Designing a nanobody against CpaE

The starting design is a 125-residue nanobody that sits against strands and loops of the pilus assembly protein CpaE from Brachybacterium. Every structure and binding outcome here comes from computation, and none is an experimental measurement.

Target sequence, possibly a single domain: MIDIDIARRLRDAGLDWAPADGDLFVIDNEQLREEPFMLSTMVIETGRGRAGEAVFRFNGTTEWALDSVEQHEAVWIPREDQLRAALGEAFGALRREDDGGFVVELRDAARSRATEEAEAAAEAGDAASVGEAPVREVPAPEAEDALAGALLIHLTR

Starting nanobody: QVQLVESGGGSVQAGGSLRLSCAASGYTSSLRLMGWFRQAPGKEREGVAALIIRRGIPYYADSVKGRFTVSLDNAKNTVYLQMNSLKPEDTALYYCAAGKWLFLGMDPAEMYDYWGQGTQVTVSA

Backbone model:
């Protein structure tokens, strides 16, 4: 599980959460902000609370447990596969280093365009004249931490 | 690898008080949730109270709010259920339960990995 503080930074950087069964999240209030929850509902609804605030409603069965959460208080803690998927075309590679750590190769828009130009140049016979697109390396001790760091850079650039 | 042992059950007249204890032993560092359940004869088991261990955040069934209080002694790995203003309807076998993970949207009983043997509470009119 990634650091909860990193998950908050991803939310603040504009990472969108479409809640699904088995997802991890925190409720970002003073009492619960350090307590990861797992979503286990079959139906999630959007709605408004008593004060008109936007909420997620859960069809949970517990009358004394939380049955809704303000959307601005919900902080998704993405899994490794979800972090990889969120990078999309910005994901270049994930590799293990000799020291046991991990590196994510993060592409930018220039890399995608440079790749398109390299393909066009190869068709025209000019491949040697096209430089490699820039790749930013994001190291971390664990793969999910490297992916989370890369996603944060991606969302804030 | 967690064992739960309830104590403090017994008989009391309506309006009286009892304090239940649940001592946890074994691999208790993995626990995130403690709870109390009860089952009366011929009825389904129901949740009574729950406690998120780290901050001691309590939750109560509507039927016991204002009468029952759940608390934790971290040093003793013991959760308590203080039961005041007892009614004959509170008569049941009371179970302590503990869970390793916090869920939202799950049936309360399914959240718990470990269960005690139960302690009988009998409230006479």
């Amino acid at each position: 599980m990634i650091d909860i503080d990193i998950a908050r930074r991803l939310r603040d950087a504009g990472l969108d959460w479409a809640p699904a069964d088995g997802d991890l999240f925190v409720i970002d209030n003073e009492q619960l902000r350090e307590e990861p929850f797992m979503l286990s509902t079959m139906v999630i609804e959007t709605g408004r609370g008593r004060a008109g605030e936007a909420v997620f409603r859960f069809n949970g069965t517990t009358e004394w447990a939380l049955d809704s959460v303000e959307q601005h208080e919900a902080v998704w803690i993405p899994r490794e596969d979800q972090l990889r998927a969120a990078l999309g075309e910005a994901f270049g590679a994930l590799r293990r280093e000799d020291d046991g750590g991990f590196v994510v190769e993060l592409r930018d828009a220039a890399r995608s365009r440079a790749t398109e130009e390299a393909e066009a140049a190869a068709e025209a016979g000019d491949a040697a004249s096209v430089g490699e697109a820039p790749v930013r390396e994001v190291p971390a001790p664990e793969a999910e931490d490297a992916l989370a760091g890369a996603l944060l850079i991606h969302l804030t650039r | 690898q967690v064992q739960l042992v309830e104590s403090g059950g017994g008989s009391v007249q309506a309006g009286g008080s009892l304090r239940l204890s649940c001592a946890a032993s074994g691999y208790t560092s993995s626990l995130r949730l403690m709870g109390w359940f009860r089952q009366a004869p011929g009825k389904e088991r129901e949740g009574v109270a729950a406690l998120i261990i780290r901050r001691g955040i309590p939750y109560y069934a509507d039927s016991v709010k204002g009468r029952f209080t759940v608390s934790l002694d971290n040093a003793k790995n013991t959760v308590y259920l203080q039961m005041n203003s007892l009614k004959p309807e509170d008569t049941a076998l009371y179970y302590c339960a503990a869970g390793k993970w916090l869920f939202l949207g799950m049936d309360p009983a399914e959240m718990y990995d470990y269960w005690g043997q139960g302690t009988q509470v009998t409230v006479s009119a």

Numbering is sequential along each chain and follows no antibody scheme. The binder's CDR3 lays Trp101, Leu102, Phe103 and Leu104 across a largely hydrophobic patch, making backbone hydrogen bonds to target Met38 and Ser40. In CDR1, Arg32 forms a salt bridge with target Glu35, while CDR2 reaches both that glutamate and target Trp64.

1. Q: L102G removes a binder side chain that rests on target Phe37, at a position whose backbone bonds to target Met38. What is the predicted effect on binding?
A: Decline, and a large one, with no reliable pose. Glycine can still make the backbone bond, so lost packing and added flexibility are the likely causes.

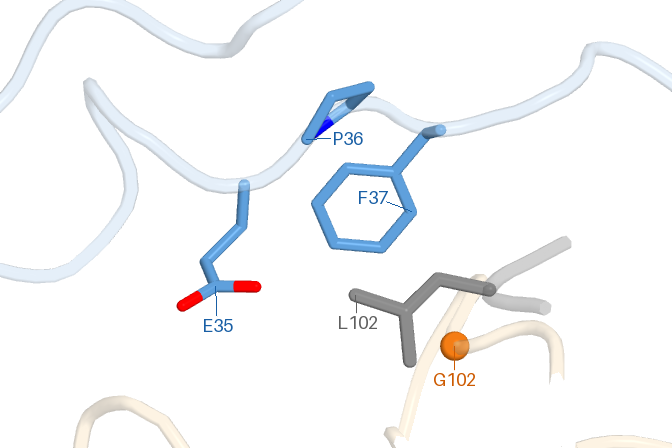
L102G is overlaid on the earlier pose, with the old side chain gray, the new residue orange, and target Glu35, Pro36 and Phe37 blue. Each close-up shows one of several predicted models, with close polar atoms joined by dashes; the text follows the consensus of the predictions, so the two can differ.

2. Q: L102W/D107E/Y112R changes the same leucine, along with Asp107, which has no steady contact, and Tyr112, which grazes target Trp64. The claim is that this beats the running best. Agree or disagree?
A: Disagree; it is predicted to bind far worse, and its placement is uncertain. Tryptophan may be too bulky beside target Phe37, though the other changes could contribute.

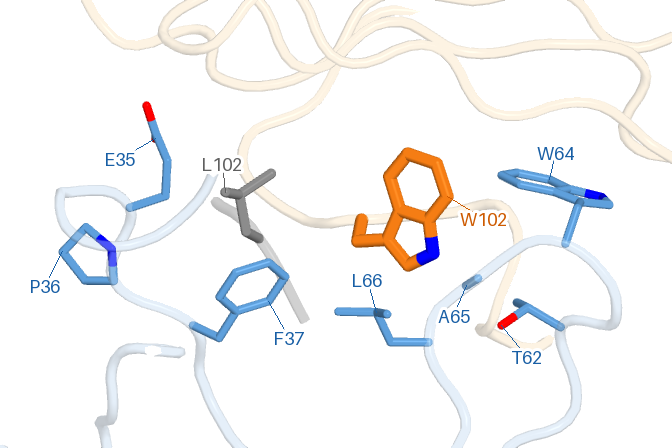
L102W is overlaid on the earlier pose, with target Glu35, Phe37 and Trp64.

3. Q: Binder Phe103 lies against target Met38. If we make F103Y, do we lose affinity?
A: No, we are predicted to gain it, and this design becomes the running best. Tyr103 still lies against Met38, so the contacts do not explain the gain. Perhaps the hydroxyl suits a partly exposed site while the ring preserves the packing.

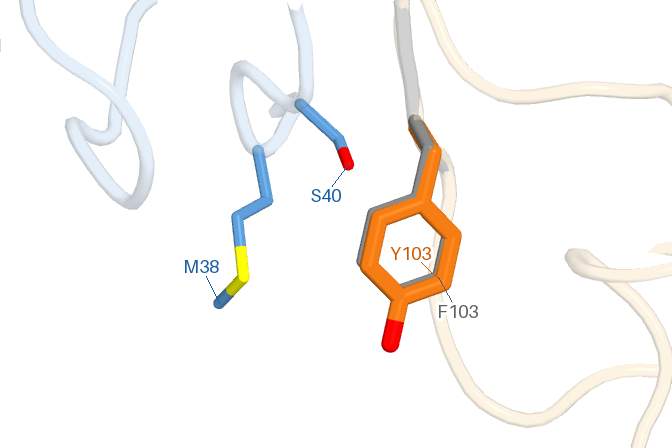
F103Y is shown with target Met38 and Ser40.

4. Q: R55S/W101H/M111Y replaces Arg55, which skims target Glu30, Gln31 and Glu35; Trp101, which covers target Leu24 and Pro36; and Met111, which meets target Thr62 and Trp64. What verdict describes the binding consequence?
A: Decline. The predicted loss is large, and no pose can be trusted. The smaller, more polar histidine may cover the patch poorly, but its effect is not isolated.

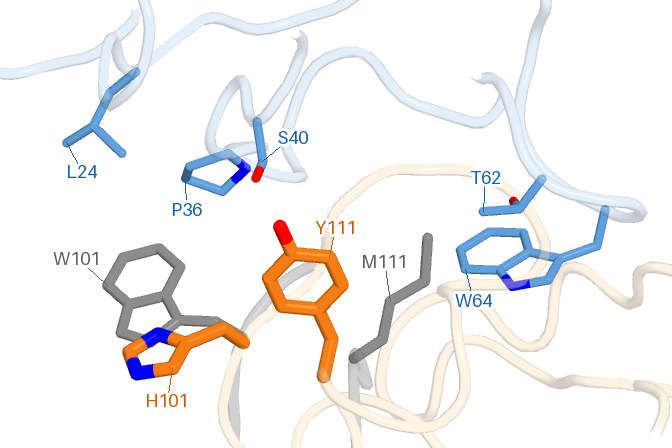
M111Y and W101H are overlaid on the earlier pose, with target Leu24, Pro36, Thr62 and Trp64.

5. Q: Binder Arg54 bonds to the backbone of target Glu34 and forms a salt bridge with Glu35. Binder Gly105 brushes target Ser40, Thr41, Gly60 and Thr61, and binder Tyr112 grazes target Trp64. Would you agree that R54Y/G105Y/Y112F binds better than the running best?
A: Disagree; modelled binding is far worse, with no dependable pose. Losing a charge pair could be responsible, as could forcing a ring into a glycine's space.

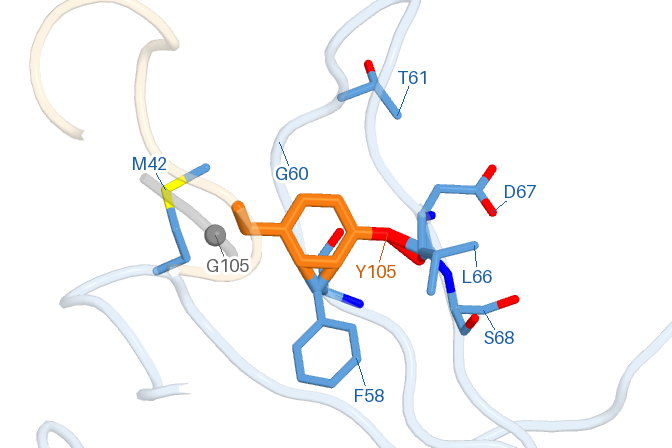
G105Y is shown with target Met42, Phe58, Gly60, Thr61 and Leu66.

6. Q: Binder Arg32 pairs with target Glu35 and bonds to the Pro36 backbone, while binder Tyr103 and Met106 rest on target Met38 and Ser40, respectively. If we make R32Y/Y103F/M106R, do we lose affinity?
A: Yes, predicted affinity falls sharply, and the new contacts are uncertain. Phe103 supported a pose in the starting design, so suspicion falls more on the lost salt bridge or the new charge at 106.

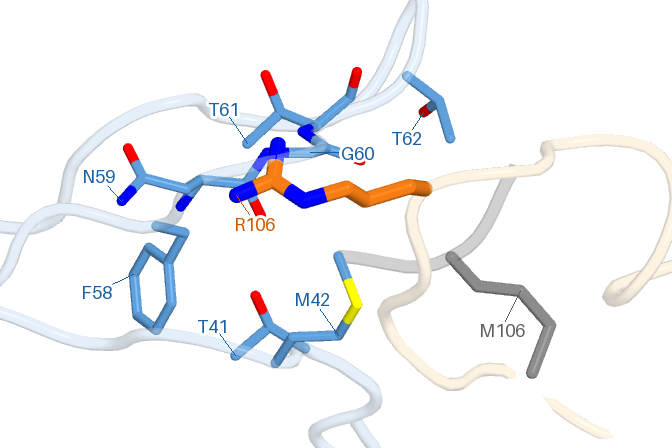
M106R is overlaid on the earlier pose, with target Thr41, Met42, Phe58 and Thr62.

7. Q: I52K/Y59M/M111I alters Ile52, which leans on target Glu35; Tyr59, on target Trp64; and Met111, on target Thr62 and Trp64. What happens to binding?
A: Decline, predicted to be steep, with no credible pose. Placing lysine near a glutamate does not guarantee a gain, and altering two partners of Trp64 may weaken the packing around that ring.

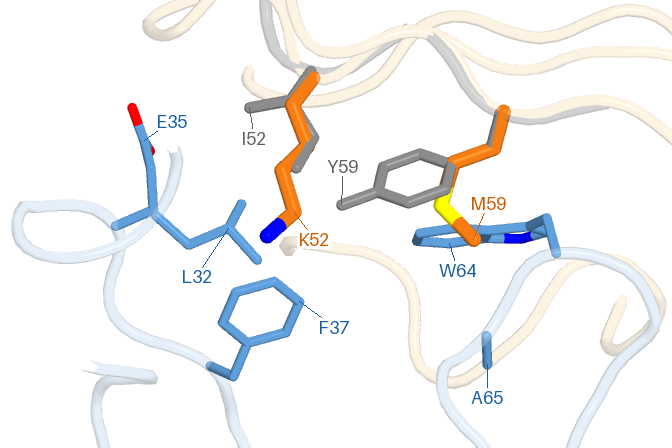
I52K and Y59M are overlaid on the earlier pose, with target Leu32, Glu35 and Trp64.

8. Q: W101E replaces the binder ring covering target Leu24 and Pro36. Suppose someone calls this a better binder than the running best. Agree or disagree?
A: Disagree; it is predicted to bind far worse and cannot be placed reliably. This single change shows that position 101 matters, probably because a charged carboxylate is a poor substitute for a broad ring on a nonpolar surface.

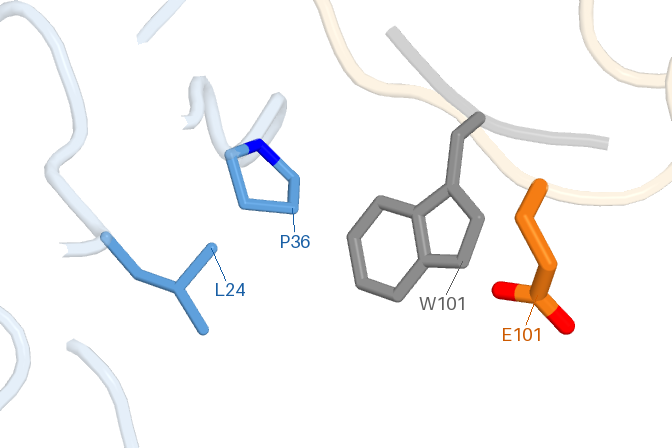
W101E is shown with target Leu24 and Pro36.

9. Q: Binder Leu104 nestles among target Phe25, Phe58 and Leu66, with backbone bonds to Met38 and Ser40. Binder Tyr103 rests on target Met38, and binder Asp107 skims target Gly60 and Thr62. Does Y103N/L104A/D107I cost affinity?
A: Yes, computed affinity drops greatly, and no clear pose emerges. Shrinking two neighbouring side chains probably strips away hydrophobic contact, although the change at 107 may also matter.

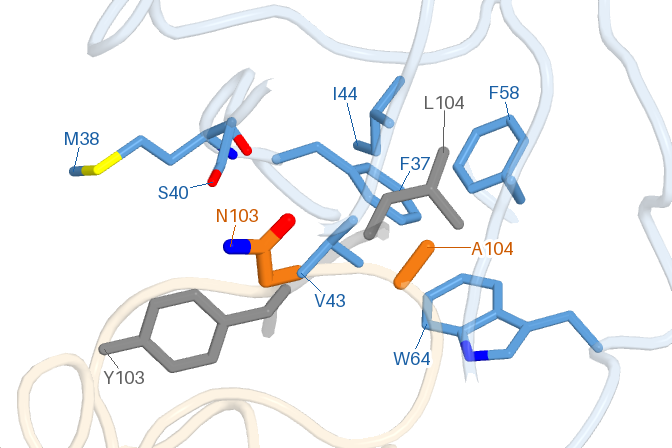
L104A and Y103N are shown with target Phe37, Met38, Ser40 and Phe58.

10. Q: A50S/L104F/M106I changes Ala50, against target Trp64; Leu104, in the pocket of target Phe25, Phe58 and Leu66; and Met106, against target Ser40. Which word sums up the effect on binding?
A: Decline, a plain one in the prediction. Phe104 keeps the backbone bonds and adds target Phe37 and Val69, and binder Arg55 gains contact with target Glu35. However, Ser50 only grazes Trp64, and Ile106 trades Ser40 for faint contact with target Thr41, Asn59 and Gly60. Those losses may outweigh the fuller pocket.

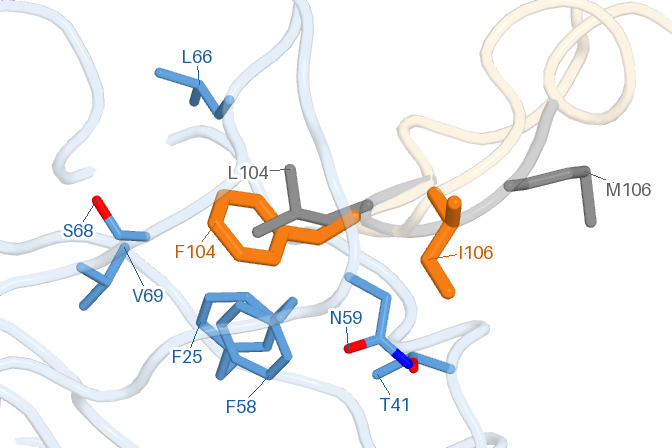
L104F and M106I are shown with target Phe25, Thr41, Phe58, Leu66 and Val69.

11. Q: I52L/Y59L/M111S changes Ile52, on target Glu35; Tyr59, on target Trp64; and Met111, on target Thr62 and Trp64. The claim is that this outdoes the running best. Agree or disagree?
A: Disagree; it is expected to bind worse. Both leucines keep their predecessors' partners, but Ser111 makes no steady contact, and binder Arg54 stops packing against target Glu35. Serine may be too short to reach where methionine does.

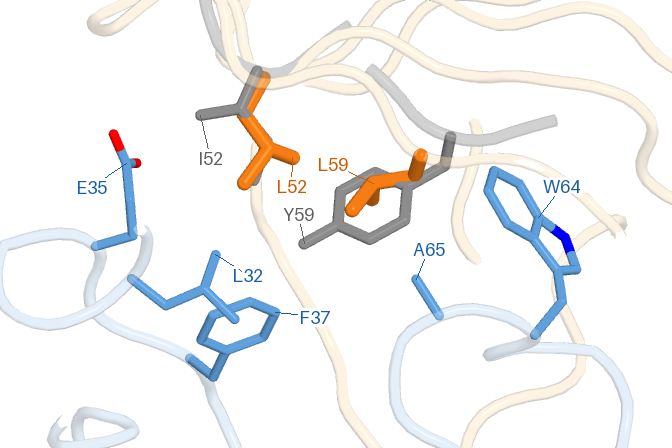
I52L and Y59L are shown with target Leu32, Glu35 and Trp64.

12. Q: Binder Ile57 touches target Gln31, binder Leu102 rests on target Phe37, and binder Gly105 brushes the target around Ser40 and Gly60. If we make I57V/L102F/G105I, do we lose affinity?
A: Yes, the predicted fall is large, and the pose is unresolved. Crowding is plausible at either 102 or 105, but this design cannot separate them.

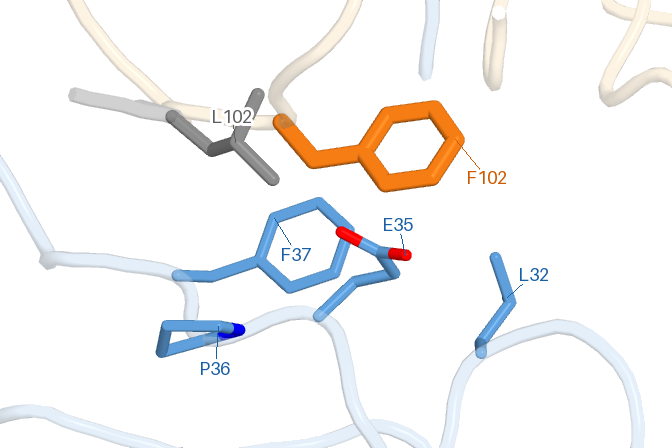
L102F is shown with target Leu32, Glu35, Pro36 and Phe37.

13. Q: A50S/I57P/G105A replaces Ala50, on target Trp64; Ile57, on target Gln31; and Gly105, lightly touching the target around Ser40 and Gly60. What is the verdict on binding?
A: Decline, by a wide predicted margin and without a convincing pose. Proline may distort CDR2, or CDR3 may need glycine's backbone freedom at 105.

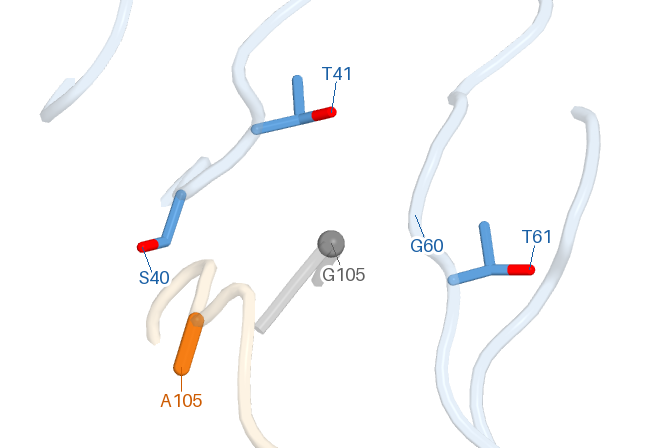
G105A is overlaid on the earlier pose, with target Ser40, Thr41, Gly60 and Thr61.

14. Q: R55L/L102I/P108R changes Arg55, which skims target Glu30, Gln31 and Glu35; Leu102, which rests on target Phe37 and bonds to the Met38 backbone; and Pro108, on target Thr62. The claim is that this binds better than the running best. Agree or disagree?
A: Agree; it is predicted to bind far better and becomes the running best, retaining F103Y. Leu55 lies against target Leu32 and Glu35, Ile102 keeps the old contacts and adds target Glu35, and Arg108 meets target Val43. The pose shifts: binder Tyr59 gains target Ala65, framework Ala61 reaches target Trp64, and binder Arg54 moves its packing from target Glu35 to Glu34. Binder Leu104 loses both backbone bonds. Broader packing may more than repay that loss, though no single change can take the credit.

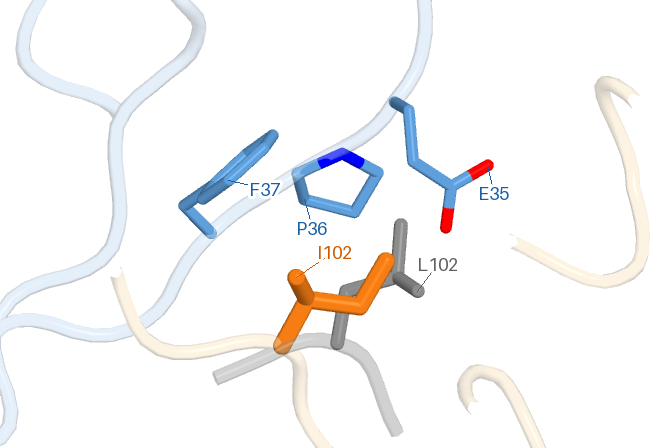
L102I is shown with target Glu35, Pro36 and Phe37.

15. Q: Binder Arg32 pairs with target Glu35, binder Tyr59 now spans target Trp64, Ala65 and Leu66, and binder Asp107 lies against target Trp64. Does R32H/Y59N/D107E cost affinity?
A: Yes, modelled affinity falls a long way, leaving no trustworthy pose. Histidine, short and mostly neutral, probably cannot keep the salt bridge, and asparagine offers much less packing surface than tyrosine.

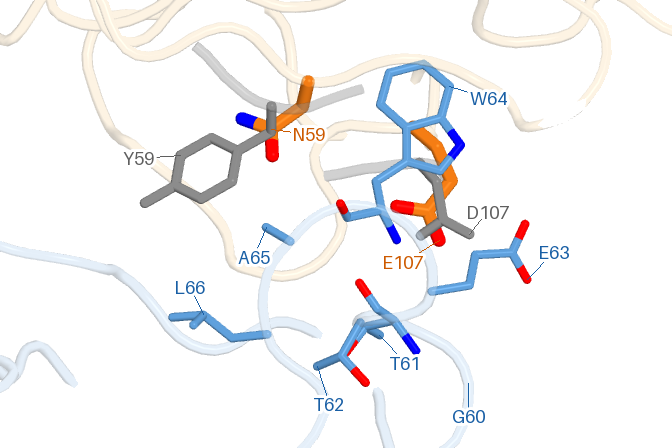
D107E and Y59N are shown with target Thr62, Trp64, Ala65 and Leu66.

16. Q: I57V/I102Y/R108K changes Ile57, on target Gln31; Ile102, on target Glu35 and Phe37 and bonded to the Met38 backbone; and Arg108, on target Val43. How does binding respond?
A: Decline, predicted to be severe, with the placement in doubt. Every design with an aromatic residue at 102 fares badly, which suggests limited room, although each carries other changes too.

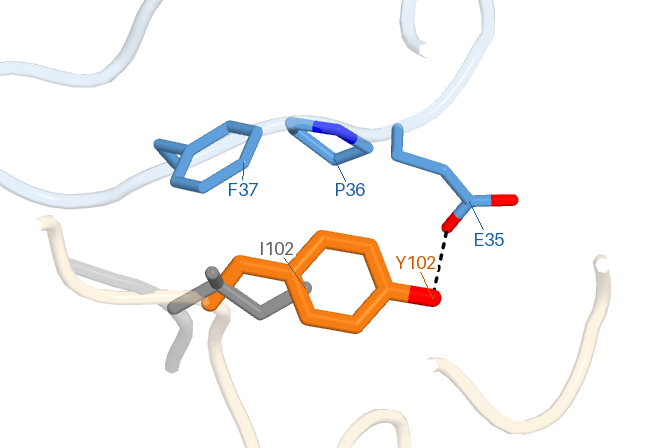
I102Y is shown with target Glu35, Pro36 and Phe37.

The overall best is design 14, which carries R55L/L102I/F103Y/P108R relative to the start. It is predicted to bind far better than the starting design, with moderate confidence in the modelled interface.

Final nanobody: QVQLVESGGGSVQAGGSLRLSCAASGYTSSLRLMGWFRQAPGKEREGVAALIIRLGIPYYADSVKGRFTVSLDNAKNTVYLQMNSLKPEDTALYYCAAGKWIYLGMDRAEMYDYWGQGTQVTVSA

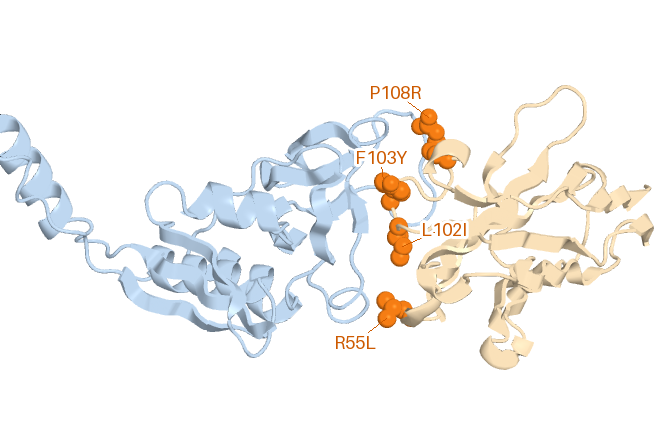
The final complex shows the target in pale blue and the binder in pale orange, with side chains that differ from the start as orange spheres.

What does this target want from a binder? The predictions favor a hydrophobic stretch of CDR3: a broad ring at 101 over target Leu24 and Pro36, a branched aliphatic residue at 102 against target Phe37, tyrosine at 103 on target Met38, and leucine at 104 toward target Phe25. Single changes support the choices at 101, 102 and 103, while the rest is inferred from combinations.

Around that core, the predictions favor binder arginines at 32 and 54 to pair with target Glu35, and binder Ala50, Tyr59 and Met106 around target Trp64. The best design also sets Leu55 against target Leu32, and the long side chains of Arg108 and Met111 against target Val43. The predictions argue against glutamate at 101 and glycine at 102 and, less directly, against rings at 102, any of the tested replacements for Gly105, and small polar residues where larger side chains provide packing.